Fitting a nanobody to holo-[acyl-carrier-protein] synthase

How does a binder cover a surface where aromatic rings lie beside charges of both signs? Burying the rings is generally favorable, but taking water away from a charged group is costly unless a polar partner replaces it. This is the problem posed by a largely helical site on holo-[acyl-carrier-protein] synthase from the Microgenomates group.

The target sequence is: MKIACGVDLVYLPRFKKSLKNGGDNFLRRIYHDKELKKTDTAHLAGIFAAKEAVIKALSLPVDSWQDISIDYKSNGAPEVKILSLKSSILNHSLSISHDGNYVIAQFTALY

The starting nanobody is: QVQLVESGGGLVQAGGSLRLSCAASGSISGAGEMGWYRQAPGKQRELVAAITGGGRTHYADSVKGRFTISRDNAKNTVYLQMNSLKPGDTAVYYCNLWRIIRGEYYEYWGQGTQVTVSS

Folding the sequences together gives this model.
Amino acid sequence: MKIACGVDLVYLPRFKKSLKNGGDNFLRRIYHDKELKKTDTAHLAGIFAAKEAVIKALSLPVDSWQDISIDYKSNGAPEVKILSLKSSILNHSLSISHDGNYVIAQFTALY
Amino acid sequence: QVQLVESGGGLVQAGGSLRLSCAASGSISGAGEMGWYRQAPGKQRELVAAITGGGRTHYADSVKGRFTISRDNAKNTVYLQMNSLKPGDTAVYYCNLWRIIRGEYYEYWGQGTQVTVSS
């Protein structure tokens, strides 16, 4: 039994600049269509941070954003699905927090 | 800081094959998606094929089954094997690299290589 953890911190003004500079290419490479229902910077940065945390925790390729899907429960809690990974993960959890100009995501997996 | 240099273009008969190469110079450390776009006279530039650092590929419908993209991360080089070429494949082919590093977007283009398919 092993534990994996990943965290990512995103500075919103820098992320907003990347959204502007990358445009549709940035969006198409990182997000699934269903993740783009809300397009405010904080929301998109939260999803990006979550995907980065998963990639770090599981040592996925650095550009694997499309292999990860983020959704939300009715109570607002985030859920993650890893589309490229076989089910050797016993359990996992994702949390996303926002404060001021920052978004942080933490992903933990037991496998 | 990153330069992309295409090679392998030229004139070929319909039904023939060509292999394009794109070498990236500079420090790109295996990250980022590389790909090929093409632009025919009077048309907009369109994606042909793309490959991630991890090897996941994507193709335009018009080239599926005929073109194969591959990548040699040790040489920072991407290849496009073009088989069963048609006159409609005639275009300037551009190499592209983009990546996101620490939340910042970077994109680079080559100067292009001409592919001409005669009937």
């Amino acid at each position: 039994m092993k534990i994996a953890c990943g965290v990512d911190l995103v500075y919103l003004p820098r992320f907003k600049k990347s959204l502007k500079n990358g445009g549709d290419n940035f969006l198409r490479r990182i997000y699934h269509d269903k993740e783009l229902k809300k397009t405010d910077t904080a929301h998109l940065a939260g999803i990006f941070a979550a995907k980065e945390a998963v990639i770090k925790a599981l040592s996925l390729p650095v550009d694997s954003w499309q292999d990860i899907s983020i959704d939300y429960k009715s109570n607002g809690a985030p859920e993650v699905k890893i589309l490229s990974l076989k089910s050797s993960i016993l359990n996992h959890s994702l949390s996303i927090s926002h404060d001021g100009n920052y978004v942080i995501a933490q992903f933990t997996a037991l496998y | 800081q990153v330069q992309l240099v295409e090679s392998g273009g030229g004139l070929v008969q319909a039904g023939g094959s060509l292999r394009l190469s794109c070498a990236a110079s500079g420090s790109i450390s295996g990250a980022g998606e590389m790909g090929w776009y093409r632009q025919a006279p009077g048309k907009q530039r369109e994606l042909v094929a793309a490959i991630t650092g991890g090897g996941r590929t994507h193709y335009a419908d018009s080239v599926k089954g005929r073109f194969t993209i591959s990548r040699d991360n040790a040489k920072n080089t991407v290849y496009l094997q073009m088989n069963s070429l048609k006159p409609g494949d005639t275009a300037v082919y551009y190499c592209n690299l983009w990546r996101i590093i620490r939340g910042e977007y970077y994109e680079y283009w080559g100067q292009g290589t001409q592919v001409t398919v005669s009937s």

All structures and binding outcomes here are computed predictions, not measurements. Residues are numbered sequentially along each chain, without an antibody numbering scheme.

The nanobody begins with all three binding loops on the target. In CDR1, Glu33 forms a salt bridge with target Arg29. CDR2 meets target Asp63 and Asp67, while CDR3 reaches target Phe26, Trp65 and the helix around Ser18. Each trial alters the best design so far, called the parent, and is compared with it.

What follows from G53T+W98F+I100V? The variant ranks better and becomes the parent. In CDR2, Thr53 keeps the glycine's backbone hydrogen bond to target Asp63 and adds a side-chain hydrogen bond and packing there. In CDR3, Phe98 lies against target Arg29 and Trp65, as the tryptophan does, and also meets Phe26. Val100 trades target Ile30 for Phe48 while staying against Phe26 and Trp65. The smaller side chains may nest better among the target's rings, and the hydroxyl suits an aspartate, but their contributions cannot be separated.

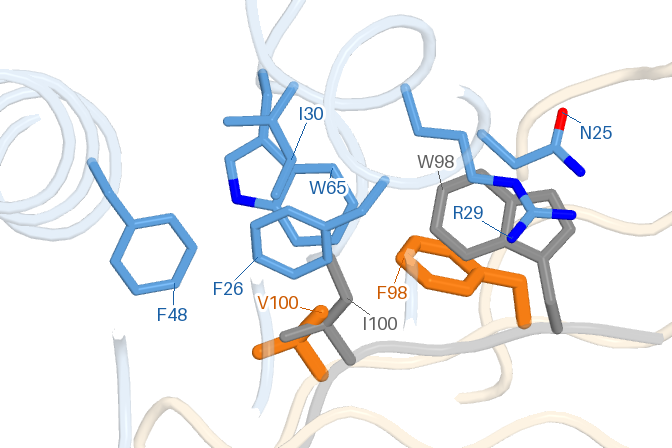
I100V and W98F near target Phe26, Phe48 and Trp65, with old side chains in gray, new ones in orange and target residues in blue. Dashes in these pictures mark polar contacts in a single prediction; the text goes by what most predictions agree on, which may be fewer bonds.

How does E33I+R102G fare? It ranks about the same, so the parent stays. Ile33 in CDR1 gives up the glutamate's salt bridges with target Arg28 and Arg29, but still rests on Arg29 and now also on Asp63. New packing may offset the lost charge pairing. Position 102 in CDR3 only grazes target Arg14, whether as arginine or glycine.

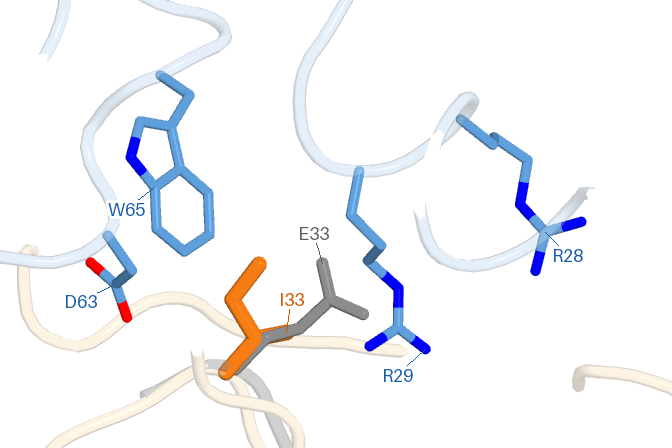
E33I beside target Arg28, Arg29, Asp63 and Trp65.

What does T53S+E104L do? The prediction hardly moves, and neither substitution is kept. Ser53 preserves the hydrogen bonds to target Asp63 but loses the threonine's packing, which suggests that the methyl group is dispensable. In CDR3, Leu104 leans on target Arg14 just as the glutamate does, so a negative charge appears unnecessary there.

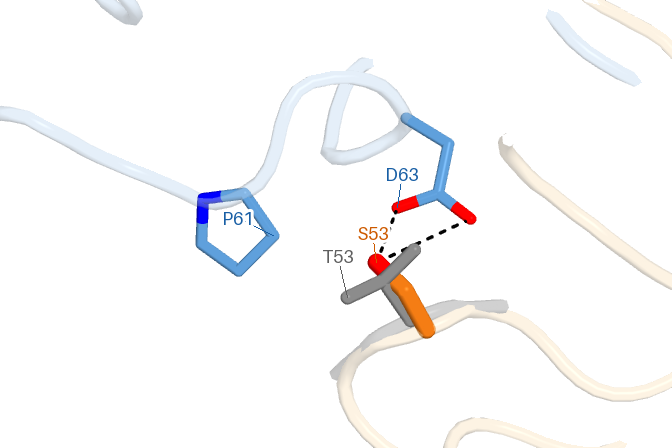
T53S with target Pro61 and Asp63.

Where does E33V+Y105L rank? It comes out ahead in the prediction and is carried forward. Val33, like isoleucine, exchanges the salt bridges for added packing against target Asp63. In CDR3, Leu105 retains the tyrosine's backbone hydrogen bond to target Ser18 and its contact with Ser18, Asn21 and Phe26, letting go of Gly22. Leucine may fit this helical surface more comfortably, but more contacts are lost than gained, so they do not readily explain the improvement.

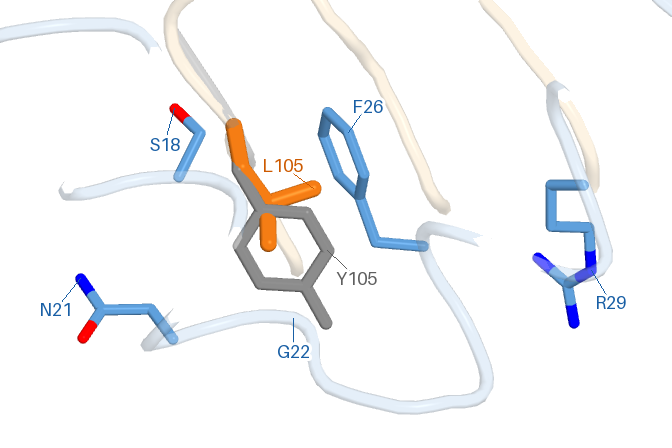
Y105L against target Ser18, Asn21, Gly22 and Phe26.

What is the effect of G32N+T52R+R102D? The variant ranks far worse and is dropped. It cannot be placed reliably on the target, so only the parent's contacts offer clues. There, Gly32 in CDR1 skims target Val62 and Asp63, Thr52 in CDR2 rests on Asp63, and Arg102 makes a backbone hydrogen bond to target Arg14. Arginine at 52 could complement the aspartate's charge, but it may be too bulky, as may asparagine at 32.

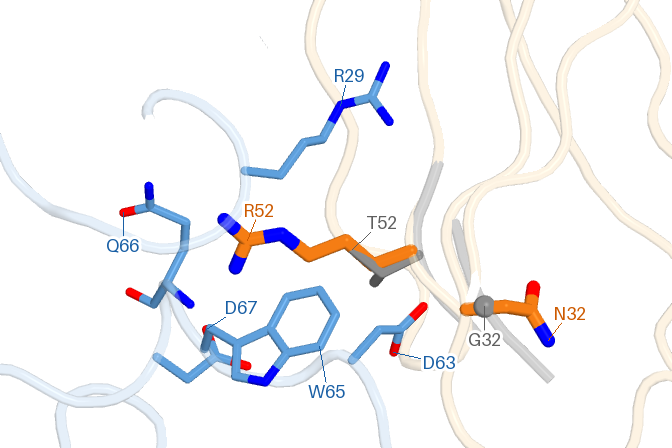
T52R and G32N laid onto the parent's pose, near target Arg29, Asp63, Trp65 and Asp67.

How does V33I+H58R compare? It ranks level with the parent, which is retained. Ile33 reproduces the valine's contacts with target Arg29 and Asp63, so either branched side chain seems to fit. In CDR2, Arg58 stays at the fringe of target Arg28, as the histidine does, perhaps too loosely engaged for the like charges to cost much.

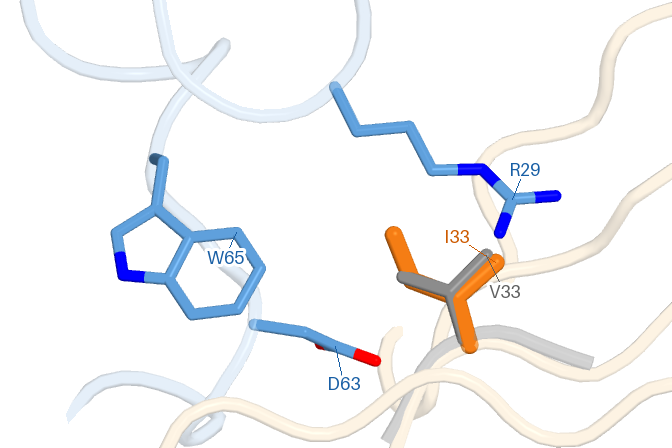
V33I next to target Arg29, Asp63 and Trp65.

What happens with G32M+L105H? The pair is predicted to weaken binding greatly and is discarded. No dependable complex emerges. Histidine puts a polar ring where the parent's leucine covers target Phe26, and methionine adds bulk where the glycine lies near target Val62 and Asp63. Either could be responsible.

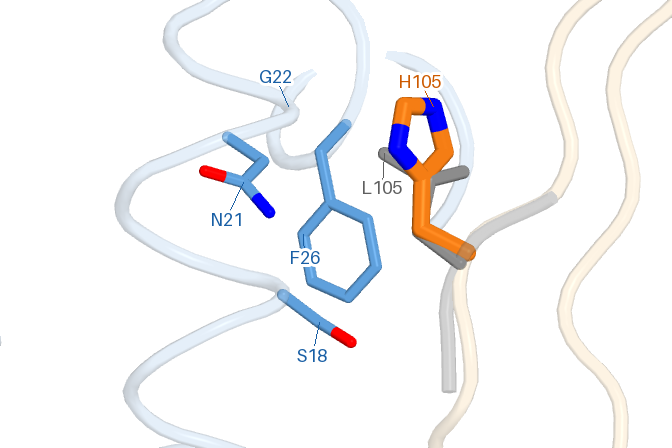
L105H with target Ser18, Asn21, Gly22 and Phe26.

What comes of V33R+L105F? It ranks far lower, and the parent stands. Arg33 keeps the backbone hydrogen bond to target Asp63, but loses the valine's packing and brings a positive charge close to target Arg29. Phe105 leaves target Asn21 and reaches Phe15, Leu19 and Ile30, while the binder's Val100 loses touch with target Phe26. Charge repulsion is a plausible cause, though the larger ring may also unsettle CDR3 despite its wider reach.

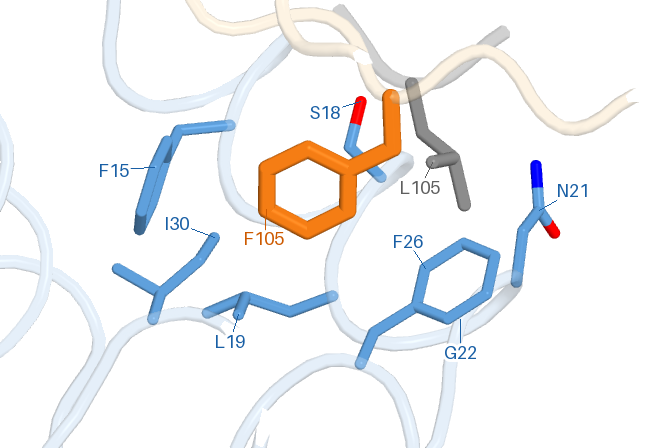
L105F among target Phe15, Ser18, Leu19, Phe26 and Ile30.

How does the prediction respond to G30A+T53V+L105T? The variant falls far behind and is set aside, with its placement uncertain. Valine resembles Thr53 in shape but lacks the hydroxyl that bonds to target Asp63. Threonine at 105 offers target Phe26 less nonpolar surface than leucine. Both losses could matter, and an effect of alanine in CDR1 cannot be excluded, although the parent's Gly30 only brushes target Val62.

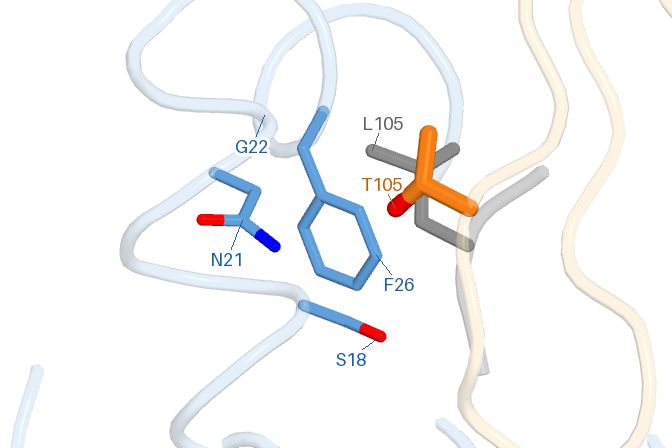
L105T beside target Ser18, Asn21 and Phe26.

What about N96L+F98L, both in CDR3? This ranks far worse and is not kept. With no trustworthy pose, the new contacts are unknown. In the parent, Asn96 scarcely reaches target Arg29, whereas Phe98 sits against Phe26, Arg29 and Trp65. A flat ring suits both aromatic neighbors and an arginine, and leucine may be a poor substitute. Removing the polar amide at 96 may add to the cost.

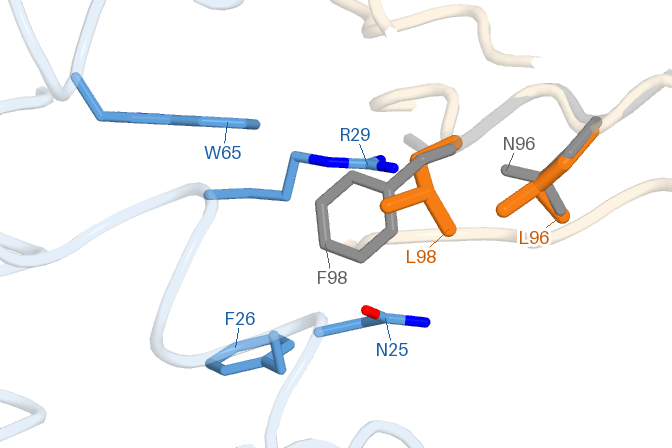
F98L and N96L overlaid on the parent's pose, with target Asn25, Phe26, Arg29 and Trp65.

Where does G32S+R102L+E104D land? It lands far below the parent, which stays, and its binding mode is unresolved. Asp104 keeps the charge but shortens the side chain that lies on target Arg14. Leu102 replaces a residue whose backbone bonds to that same arginine. Ser32 is small, yet it still removes a glycine, whose unusual backbone freedom CDR1 may need.

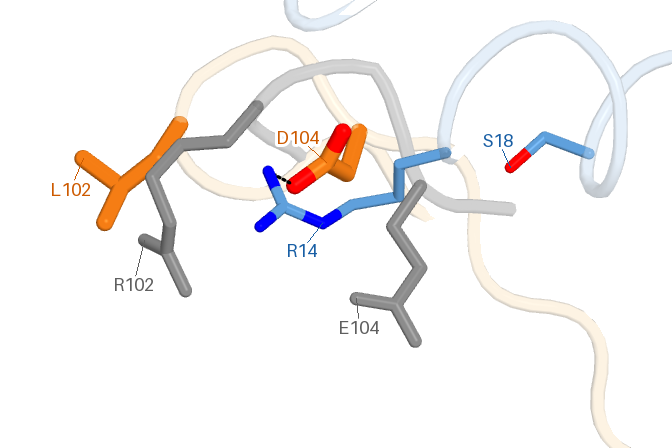
E104D and R102L near target Arg14 and Ser18.

What results from G32P+R56K+R102F? Predicted binding is much weaker, and the parent is unchanged. The variant has no well-defined position on the target. In the parent's CDR2, Arg56 lies along target Gln66 and forms a salt bridge with Asp67. Lysine keeps the charge but lacks arginine's broad hydrogen-bonding end. Proline also restricts the backbone at 32, and position 102 changes again, so the lysine cannot be singled out.

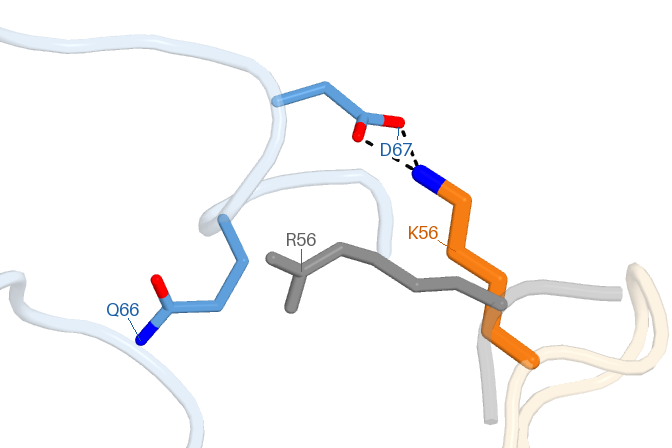
R56K with target Gln66 and Asp67.

How does R56T+F98I perform? It ranks far lower and is abandoned, without a reliable model of the complex. Threonine is short and uncharged, so it cannot reproduce the salt bridge to target Asp67. Isoleucine removes the ring that meets target Phe26, Arg29 and Trp65. As with leucine at 98, hydrophobicity alone may be insufficient, although neither substitution is tested by itself.

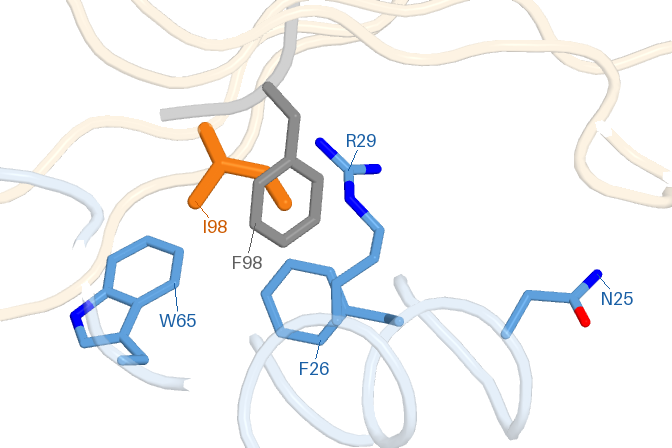
F98I near target Asn25, Phe26, Arg29 and Trp65.

What does F98R+G103V bring? It comes out far behind in the prediction and goes no further. No convincing pose is found. Arg98 would place a positive charge among the target's rings and beside its Arg29. In CDR3, Val103 adds a branched side chain where the glycine's backbone bonds to target Ser18, possibly distorting that approach.

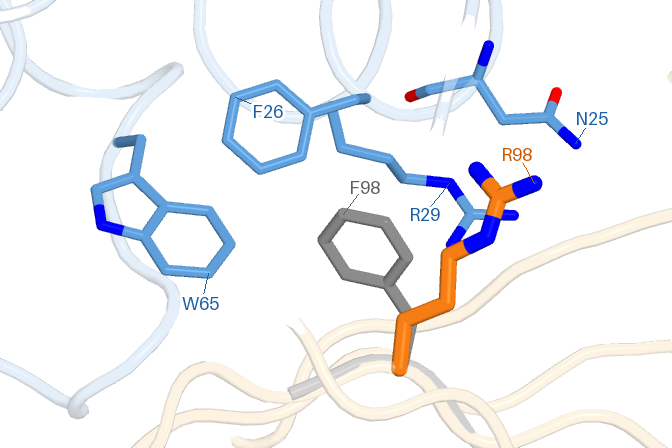
F98R superimposed on the parent's pose, with target Phe26, Arg29 and Trp65.

What happens with H58D+Y106F? The variant ranks far better and becomes the parent. Where the histidine merely grazes target Arg28, Asp58 forms salt bridges with Arg28 and Arg29 and nestles against Arg29. Framework Leu47 also gains contact with target Arg28, and the binder's Glu107 hydrogen-bonds to target Asn25. Position 106 in CDR3 makes no lasting target contact before or after. Charge pairing at 58 is therefore the likelier explanation, though an indirect effect of Phe106 remains possible.

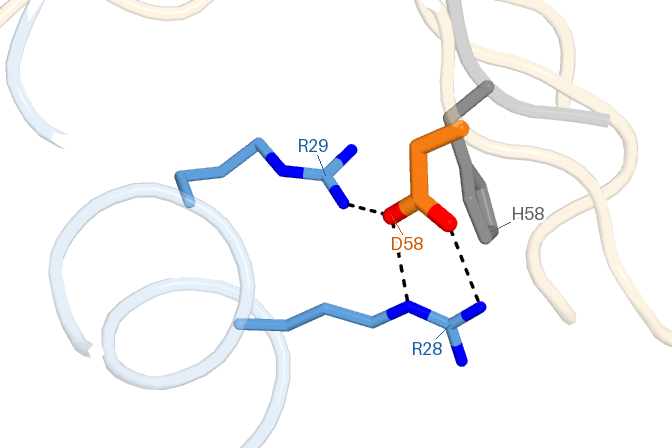
H58D beside target Arg28 and Arg29.

How does A31G+L105G turn out? It is predicted to weaken binding, so the parent remains. Gly105 keeps the backbone hydrogen bond to target Ser18 but loses the leucine's packing on Ser18, Asn21 and Phe26, and the binder's Val100 also slips off Phe26. In CDR1, Gly31 gives up a faint contact with target Val62. The lost nonpolar cover probably matters, and the added glycines may also loosen the loops.

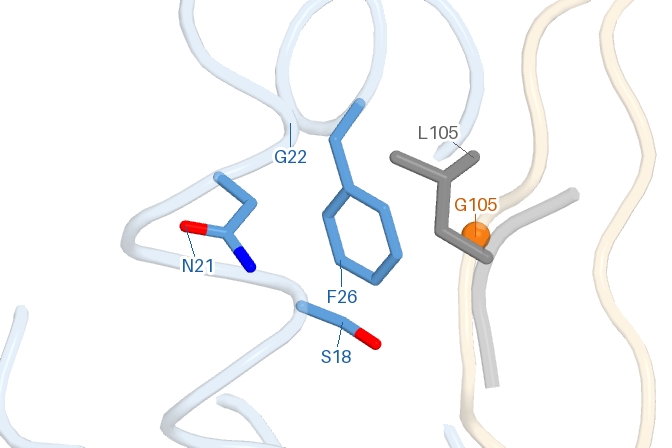
L105G with target Ser18, Asn21, Gly22 and Phe26.

What follows from D58F+L105V? It ranks far worse and is not adopted. Phe58 touches target Gln66 and forfeits the aspartate's salt bridges with Arg28 and Arg29. Val105 still meets target Ser18 and Phe26, but loses Asn21 and the backbone hydrogen bond to Ser18. The result fits an important role for the acid at 58, though the shorter side chain at 105 may share the blame.

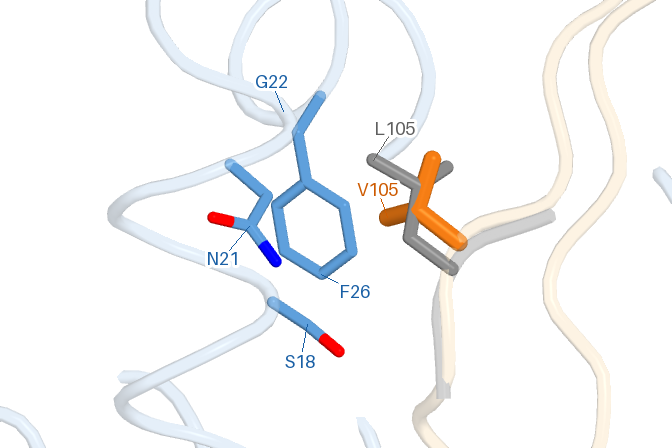
L105V next to target Ser18, Asn21, Gly22 and Phe26.

The best design overall carries E33V+G53T+H58D+W98F+I100V+Y105L+Y106F. It ranks far better than the starting nanobody, and its interface is predicted with confidence.

Its sequence is: QVQLVESGGGLVQAGGSLRLSCAASGSISGAGVMGWYRQAPGKQRELVAAITTGGRTDYADSVKGRFTISRDNAKNTVYLQMNSLKPGDTAVYYCNLFRVIRGELFEYWGQGTQVTVSS

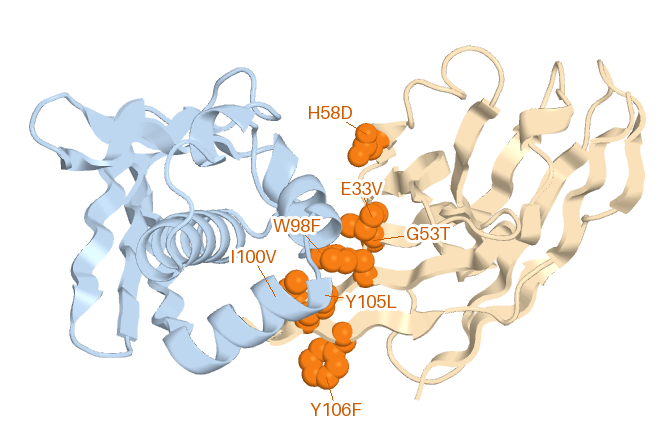
The final complex, with the target in pale blue, the binder in pale orange and side chains that differ from the start as orange spheres.

Against this target, the predictions favor closely fitted nonpolar side chains over the aromatic patch. These are a phenylalanine at binder position 98 against target Phe26, Arg29 and Trp65, a valine at 100 reaching target Phe48, and a leucine at 105 spanning target Ser18, Asn21 and Phe26. The backbones of binder residues 103 and 105 add hydrogen bonds to target Ser18.

Around that patch, they favor polar partners: an acid at binder position 58 for target Arg28 and Arg29, an arginine at 56 for target Asp67, and a small hydroxyl side chain at 53 for target Asp63. Position 33 accepts valine or isoleucine and needs no salt bridge.

The predictions disfavor designs that put positive charge at 33 or 98, remove the ring at 98, add bulk at 52, or replace Leu105, Arg56 or Asp58. Every variant lacking the binder's Gly32 also ranks far lower, despite that residue's slight contact with the target. Because all these substitutions come in combinations, each warning is an inference, strongest where several trials agree.